Side-chain substitutions in a minibinder against E. coli dihydroneopterin triphosphate diphosphatase

The site on Escherichia coli dihydroneopterin triphosphate diphosphatase poses a problem of mixed chemistry. It consists largely of loops, where a few nonpolar side chains lie among charged groups and exposed backbone. A binder must cover the nonpolar surface while leaving the polar groups with either water or a hydrogen-bond partner.

Target sequence: MKDKVYKRPVSILVVIYAQDTKRVLMLQRRDDPDFWQSVTGSVEEGETAPQAAMREVKEEVTIDVVAEQLTLIDCQRTVEFEIFSHLRHRYAPGVTRNTESWFCLALPHERQIVFTEHLAYKWLDAPAAAALTKSWSNRQAIEQFVINAA

Starting minibinder, 73 residues: SIYDRKFPTVREKFLFIMNEQMKTLDFSKKEKKEVYKEFEKFSKKYPSTEAAEKKFFAMLNKIFGKIKEERKQ

Here is the predicted structure of the unmutated complex.
Amino acid sequence: MKDKVYKRPVSILVVIYAQDTKRVLMLQRRDDPDFWQSVTGSVEEGETAPQAAMREVKEEVTIDVVAEQLTLIDCQRTVEFEIFSHLRHRYAPGVTRNTESWFCLALPHERQIVFTEHLAYKWLDAPAAAALTKSWSNRQAIEQFVINAA
Amino acid sequence: SIYDRKFPTVREKFLFIMNEQMKTLDFSKKEKKEVYKEFEKFSKKYPSTEAAEKKFFAMLNKIFGKIKEERKQ
């Protein structure tokens, strides 16, 4: 019998927004439909945070940053937060906190999104996106790097 | 961006988007055949017009989600 594969408590956050409208892409989680978020995912063994960010954007919303000549911005910010109790089962026993590194991705325009792991998506103005998410780190990243970046 | 280009027809636009999205996710020959089969069903049900674009993406989201789930097994 194979052991359960746990998420690593080291992750990335990619705030995706449209440059022309400044609206932010928010994705509805399958495991918690009340939880809307930016692209997130664990940093895998042998990969850097920027590599994980590019991989997760490709996998979750089907955008190839390199092929489209887009610029993934390293916000140079890392935060630590307590994992929601109803999501802790995804992590090894005893793991309660996650360390998250922030990135931004500006698309020239809003687009239809092909997503693979979520229930739905929305393009929202940045204050609404910040208010919608349950995640304080996601909210702060939107506030600091989309709303206040001007 | 590759999405800023103009297409002679909406059908060509749909095919381009579909093929680029499959390339982005490195779909196998088998996986590509599944997507093409769904696109043919879509095309029989909906004309390839701008009005069908939301339904085209709904079709892509459904089949890509299915393929992602199959990859986990």
């Amino acid at each position: 019998m194979k052991d359960k594969v746990y998420k690593r408590p080291v992750s990335i956050l990619v705030v995706i927004y449209a440059q022309d409208t400044k609206r932010v892409l928010m994705l509805q989680r399958r495991d918690d439909p009340d939880f809307w978020q930016s692209v997130t995912g664990s940093v895998e063994e042998g990969e850097t945070a920027p590599q994980a960010a590019m991989r997760e954007v490709k996998e979750e919303v089907t955008i190839d940053v390199v092929a489209e000549q887009l610029t993934l911005i390293d916000c140079q910010r890392t935060v630590e937060f307590e994992i929601f109790s109803h999501l802790r089962h995804r992590y090894a026993p005893g793991v309660t906190r996650n360390t998250e590194s922030w990135f931004c991705l500006a698309l020239p325009h809003e687009r239809q999104i092909v997503f693979t792991e979520h229930l739905a998506y929305k393009w929202l103005d940045a204050p609404a996106a910040a208010a919608l998410t349950k995640s304080w780190s996601n909210r702060q990243a939107i506030e600091q790097f989309v709303i206040n970046a001007a | 961006s590759i999405y800023d280009r103009k297409f002679p027809t909406v059908r060509e636009k749909f095919l381009f988007i579909m093929n680029e999205q499959m390339k982005t996710l490195d779909f196998s020959k088998k996986e590509k055949k599944e997507v093409y089969k769904e696109f043919e069903k879509f095309s029989k049900k909906y004309p390839s017009t701008e009005a069908a674009e939301k339904k085209f993406f709904a079709m892509l989201n459904k089949i890509f989600g299915k393929i992602k789930e199959e990859r986990k097994q």

All structures here are computed, and each effect on binding is inferred from how the modelled interface is rated, with nothing measured.

In the starting model, binder helix 1 lies against target K58, T62 and D64, while helix 3 follows the target loop from Q112 to E117. The binder's N-terminal loop reaches target E68 and R111. Each variant makes one substitution in the running best, initially the starting design, and is compared with it.

1. D to H at position 4 changes an N-terminal loop residue that only grazes target H109. The substitution is predicted to be neutral and is not kept. H4 rests against target H109, while binder K68 gains a hydrogen bond to target T116 and binder Q21 loses one to the backbone of target T62. These small changes may offset one another.

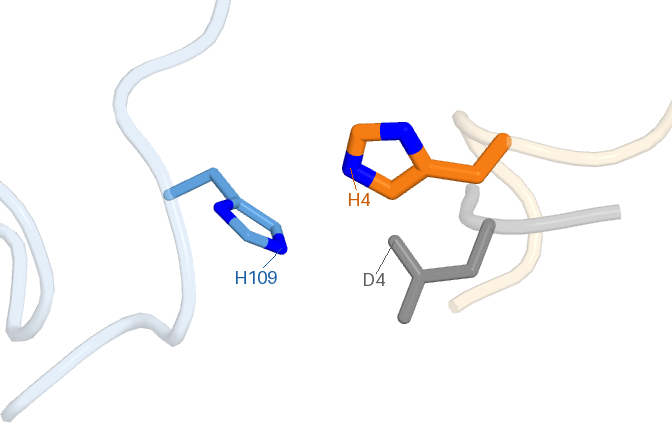
D to H at position 4 beside target H109, with the old side chain gray, the new one orange and the target residue blue. In every panel, a dashed line is a polar contact in that particular model; the text goes by what most predictions agree on, which may be fewer bonds.

2. T to F at position 24 replaces a helix 1 threonine that sits against target K58, T62 and D64. This is predicted to be strongly deleterious. The binder can no longer be placed reliably on the target, so its contacts cannot be read. A phenyl ring is probably too large for the space that threonine occupies.

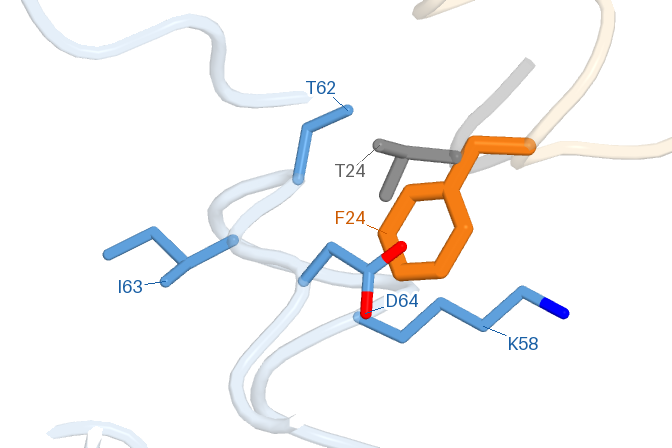
T to F at position 24, with target K58, T62, I63 and D64.

3. I to L at position 2 alters a loop residue with no consistent target contact. The predicted effect is neutral, and isoleucine stays. L2 just brushes target E68, suggesting that exchanging one aliphatic isomer for another matters little at this edge of the interface.

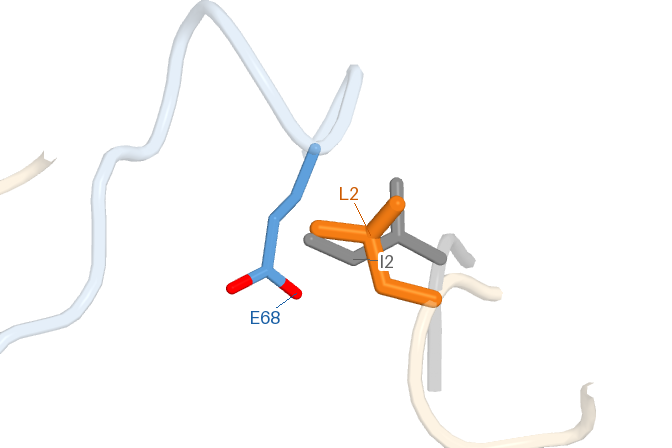
I to L at position 2, with target E68.

4. E to Y at position 20 replaces a helix 1 glutamate that has no steady partner on the target. The variant is predicted to be beneficial and becomes the running best. Y20 hydrogen-bonds to the backbone of target D64 and to target E68, against which it also packs, although binder Q21 loses its bond to the backbone of target T62. The gain may come from placing a ring at this surface, from removing a negative charge near two acidic target residues, or from both.

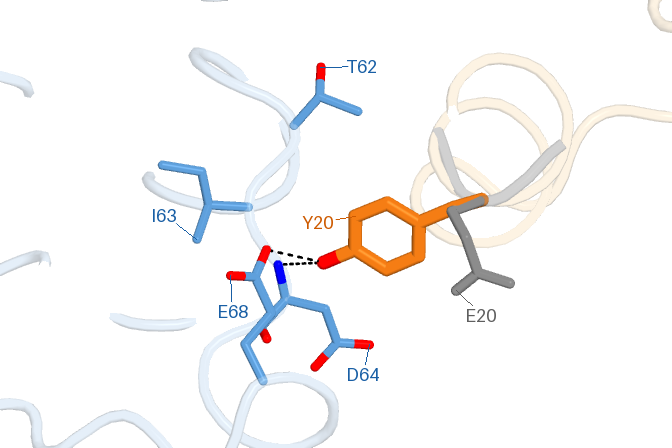
E to Y at position 20, with target T62, I63, D64 and E68.

5. F to K at position 64 exchanges a helix 3 ring that rests on target V114 for a flexible, charged side chain. A strongly deleterious effect is predicted, and the model yields no dependable binding arrangement. Lysine probably removes nonpolar cover from the valine and brings in a charge that is costly to bury.

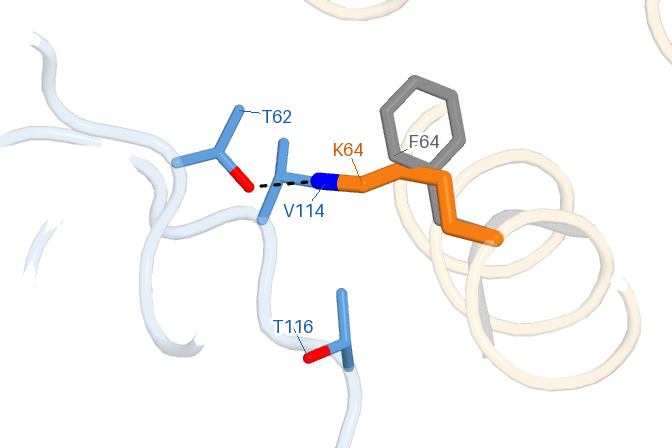
F to K at position 64, with target T62, V114 and T116.

6. Q to N at position 21 shortens a helix 1 side chain that touches target T62 and V114. This substitution is predicted to be beneficial and is carried forward alongside Y20. N21 keeps both contacts. Elsewhere, binder Y20 loses its backbone hydrogen bond to target D64, binder T24 leaves that same residue, and binder L60 leaves target V114. The contacts do not explain the gain, though a shorter side chain may fit more easily.

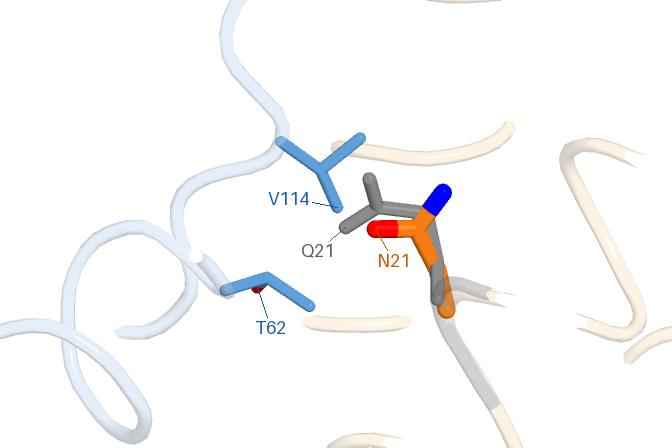
Q to N at position 21, with target T62 and V114.

7. F to L at position 57 removes a helix 3 ring that spans target Q112 and V114. The change is predicted to be strongly deleterious. L57 reaches only Q112, and binder N61 loses its hydrogen bond to the backbone of target I113. New hydrogen bonds from binder D4 to target H109 and from binder E53 to target Q112 do not compensate. The ring's reach to V114 probably helps seat helix 3 along the loop.

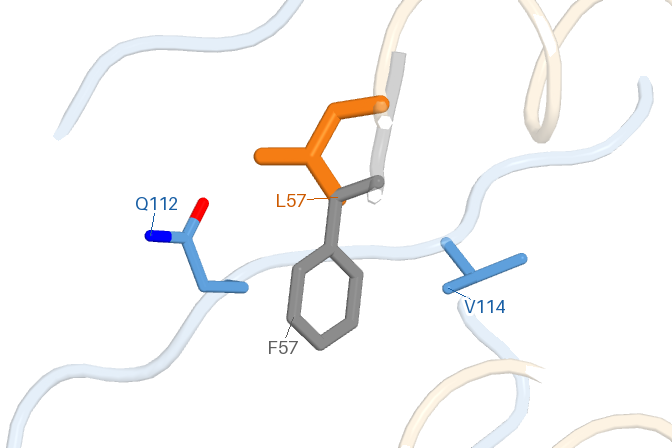
F to L at position 57, with target Q112 and V114.

8. E to T at position 53 changes a helix 3 residue in marginal contact with target Q112. The predicted effect is strongly deleterious. The binder adopts a different pose, in which T53 meets target F145. The slight original contact does not account for so large an effect. Threonine's lower helix propensity or the lost charge could contribute.

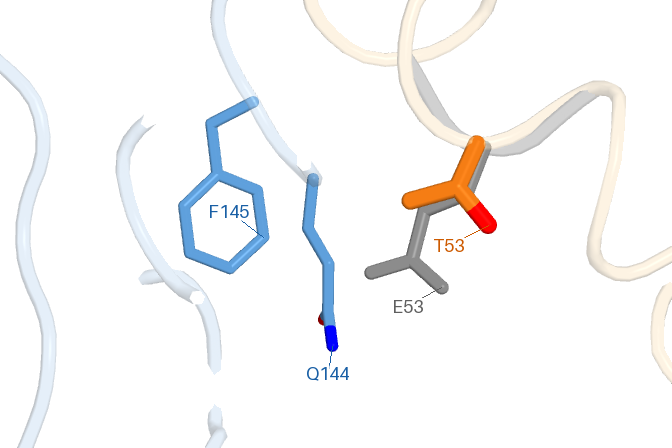
E to T at position 53, with the old binder laid onto the new pose and target Q144 and F145 drawn.

9. G to F at position 65 adds a large side chain where helix 3 skims target F115 and T116. It is predicted to be deleterious. F65 lies against target R30, but binder K68 trades its salt bridge with target E117 for a hydrogen bond to the backbone of target E59, and binder L25 loses target K58. The added bulk likely disturbs the close approach of helix and loop.

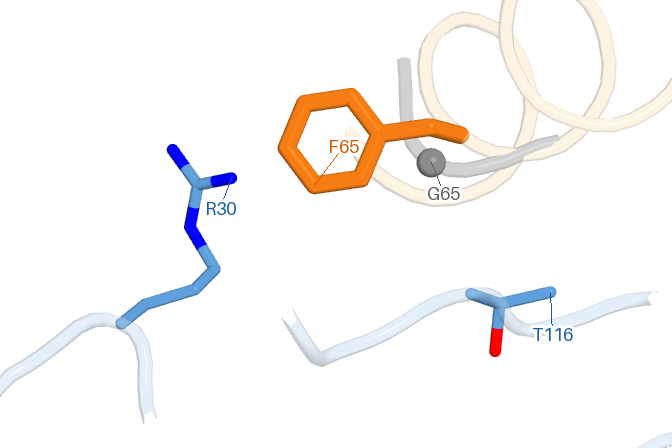
G to F at position 65, with target R30 and T116.

10. N to L at position 21 replaces the amide lying against target T62 and V114 with a nonpolar group of similar shape. The variant is predicted to be slightly beneficial, so the running best now carries Y20 and L21. Leucine touches the same two residues. Binder Y20 packs against target D64 and recovers the bond to its backbone, and binder Y3 contacts target R111, while binder L25 loses target K58. Leucine may suit the methyl groups of threonine and valine, but the margin is small.

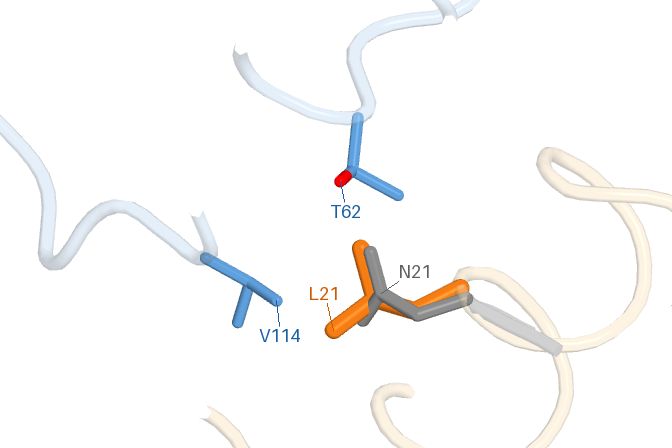
N to L at position 21, with target T62 and V114.

11. T to I at position 24 keeps the branching but removes the hydroxyl of the residue that contacts target K58, T62 and D64. A deleterious effect is predicted. I24 retains all three partners, but binder Y20 loses both its packing and its hydrogen bond with target D64. Taken with the phenylalanine variant, this suggests that the position favors a small side chain, perhaps also a polar one given its charged neighbors.

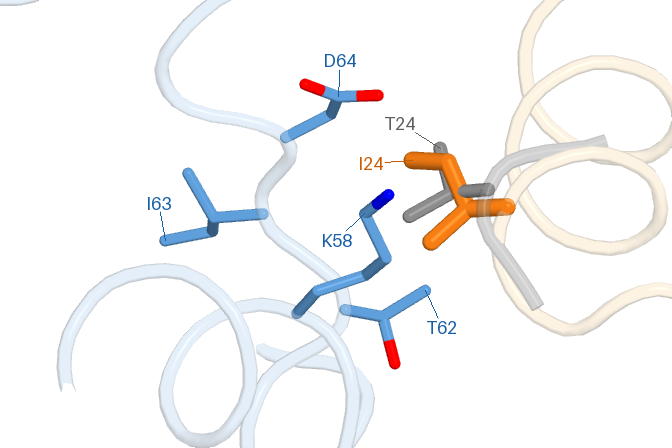
T to I at position 24, with target K58, T62, I63 and D64.

12. N to Y at position 61 replaces a helix 3 amide that hydrogen-bonds to the backbone of target I113 and F115 and also packs against F115. This is predicted to be strongly deleterious, and no trustworthy complex emerges. Asparagine can both donate and accept hydrogen bonds at short range, which suits exposed loop backbone. The much longer tyrosine probably can neither reproduce that geometry nor fit the space.

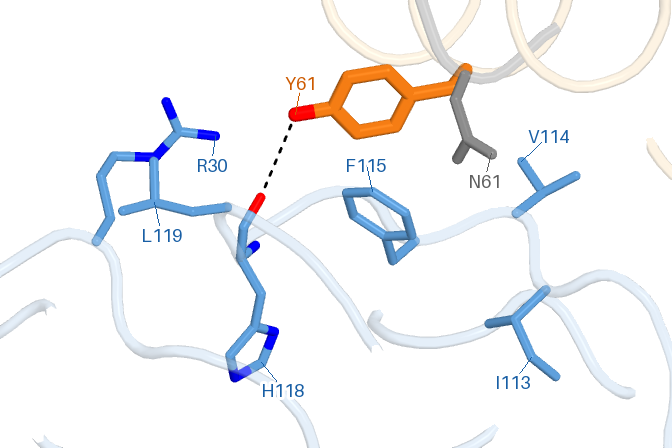
N to Y at position 61, with target R30, I113, V114, F115, H118 and L119.

13. I to H at position 2 puts a polar ring where the binder loop now lightly touches target E68. The substitution is predicted to be neutral, leaving the running best unchanged. H2 settles against target A67, and binder L25 regains target K58. The new loop contact may be too peripheral to contribute much.

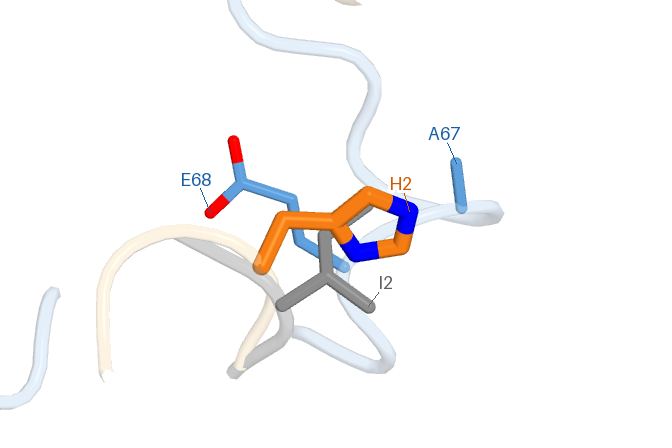
I to H at position 2, with target A67 and E68.

14. L to H at position 21 restores polarity to the side chain facing target T62 and V114. The prediction is neutral, and leucine is retained. H21 keeps both contacts and hydrogen-bonds to the side chain and backbone of T62, but binder Y20 loses its contacts with target D64 and its packing against target E68. These gains and losses may cancel. Asparagine, leucine and histidine all branch one carbon nearer the backbone than glutamine, so shape may matter more here than polarity.

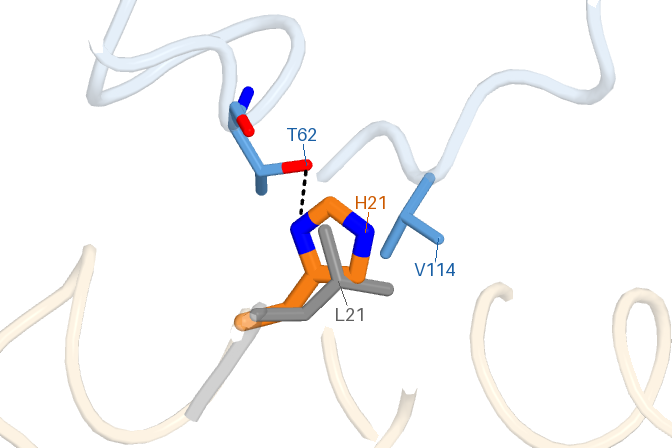
L to H at position 21, with target T62 and V114.

15. I to W at position 2 greatly enlarges the loop residue that grazes target E68. It is predicted to be neutral and is not carried forward. W2 covers target A67 and E68, and binder S1 meets target P108. With leucine, histidine and tryptophan all comparable to isoleucine, this position is probably exposed enough to tolerate varied side chains without benefiting from them.

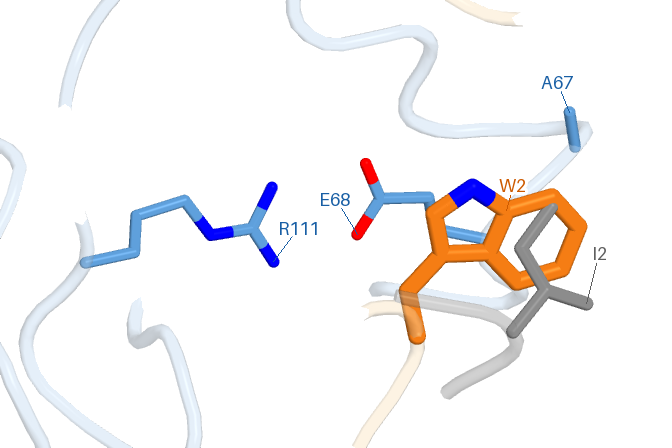
I to W at position 2, with target A67, E68 and R111.

16. Y to R at position 20 replaces the ring that packs against target D64 and E68 and hydrogen-bonds to both, in the case of D64 through its backbone. The variant is predicted to be deleterious. R20 makes only a glancing contact with target A67 and forms no salt bridge with either acidic residue. Opposite charge on a flexible chain apparently does not make up for the ring.

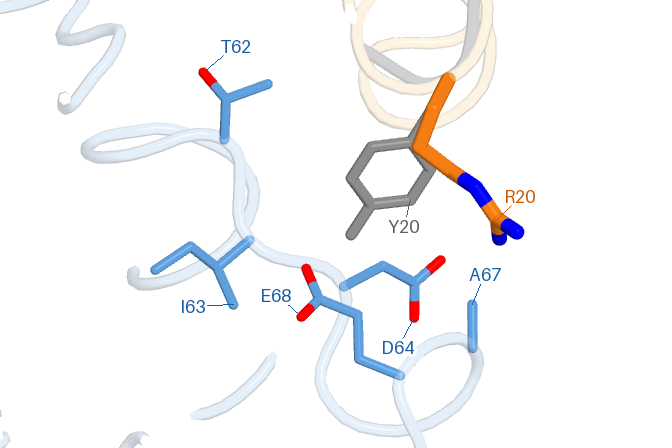
Y to R at position 20, with target T62, I63, D64, A67 and E68.

17. Y to H at position 20 substitutes a smaller ring for the tyrosine that engages target D64 and E68. The predicted effect is neutral, so tyrosine stays. H20 only skims target A67 and E68, while binder K68 gains a hydrogen bond to target T116. The contacts do not clearly explain why histidine holds up when arginine does not. A largely uncharged aromatic residue may matter more than tyrosine's particular hydrogen bonds.

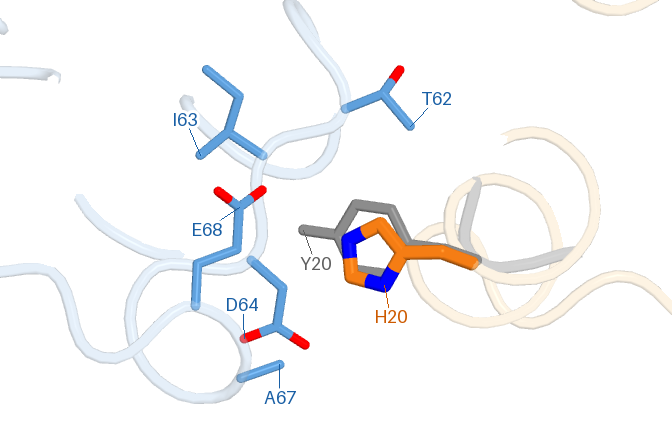
Y to H at position 20, with target T62, I63, D64, A67 and E68.

The best design overall is variant 10, which differs from the start by E to Y at position 20 and Q to L at position 21, the latter by way of asparagine. Together these substitutions are predicted to be strongly beneficial, and the interface is modelled with confidence.

Final sequence: SIYDRKFPTVREKFLFIMNYLMKTLDFSKKEKKEVYKEFEKFSKKYPSTEAAEKKFFAMLNKIFGKIKEERKQ

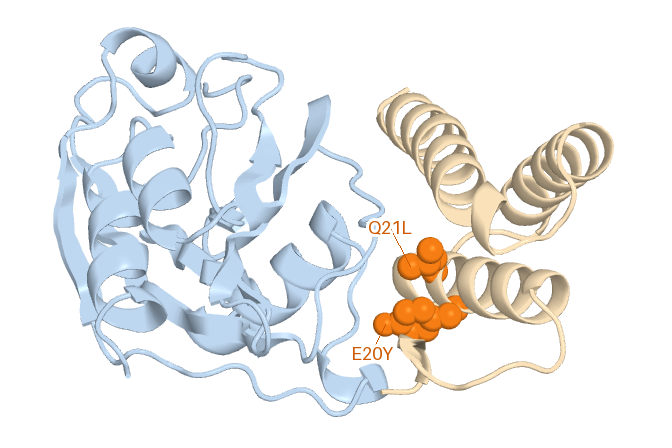
The whole final complex, with the target pale blue, the binder pale orange and the side chains that differ from the start as orange spheres.

The predictions favor a binder that surrounds target V114 with nonpolar side chains, here L21, F57, L60 and F64, with phenylalanine preferred to leucine at 57 and to lysine at 64. Beside this cluster they favor a short amide at binder position 61 to pair with the backbone of target I113 and F115, and the best model retains the salt bridge from binder K68 to target E117. On helix 1, the preferred residues are tyrosine or histidine at 20 near target D64 and E68, a compact side chain such as leucine or histidine at 21, and the small, polar threonine at 24.

The predictions disfavor added bulk at binder positions 24, 61 and 65, charged side chains at 20 and 64, and threonine in place of E53, despite that residue's marginal contact. Extra contacts from positions 2 and 4 bring no predicted gain in binding.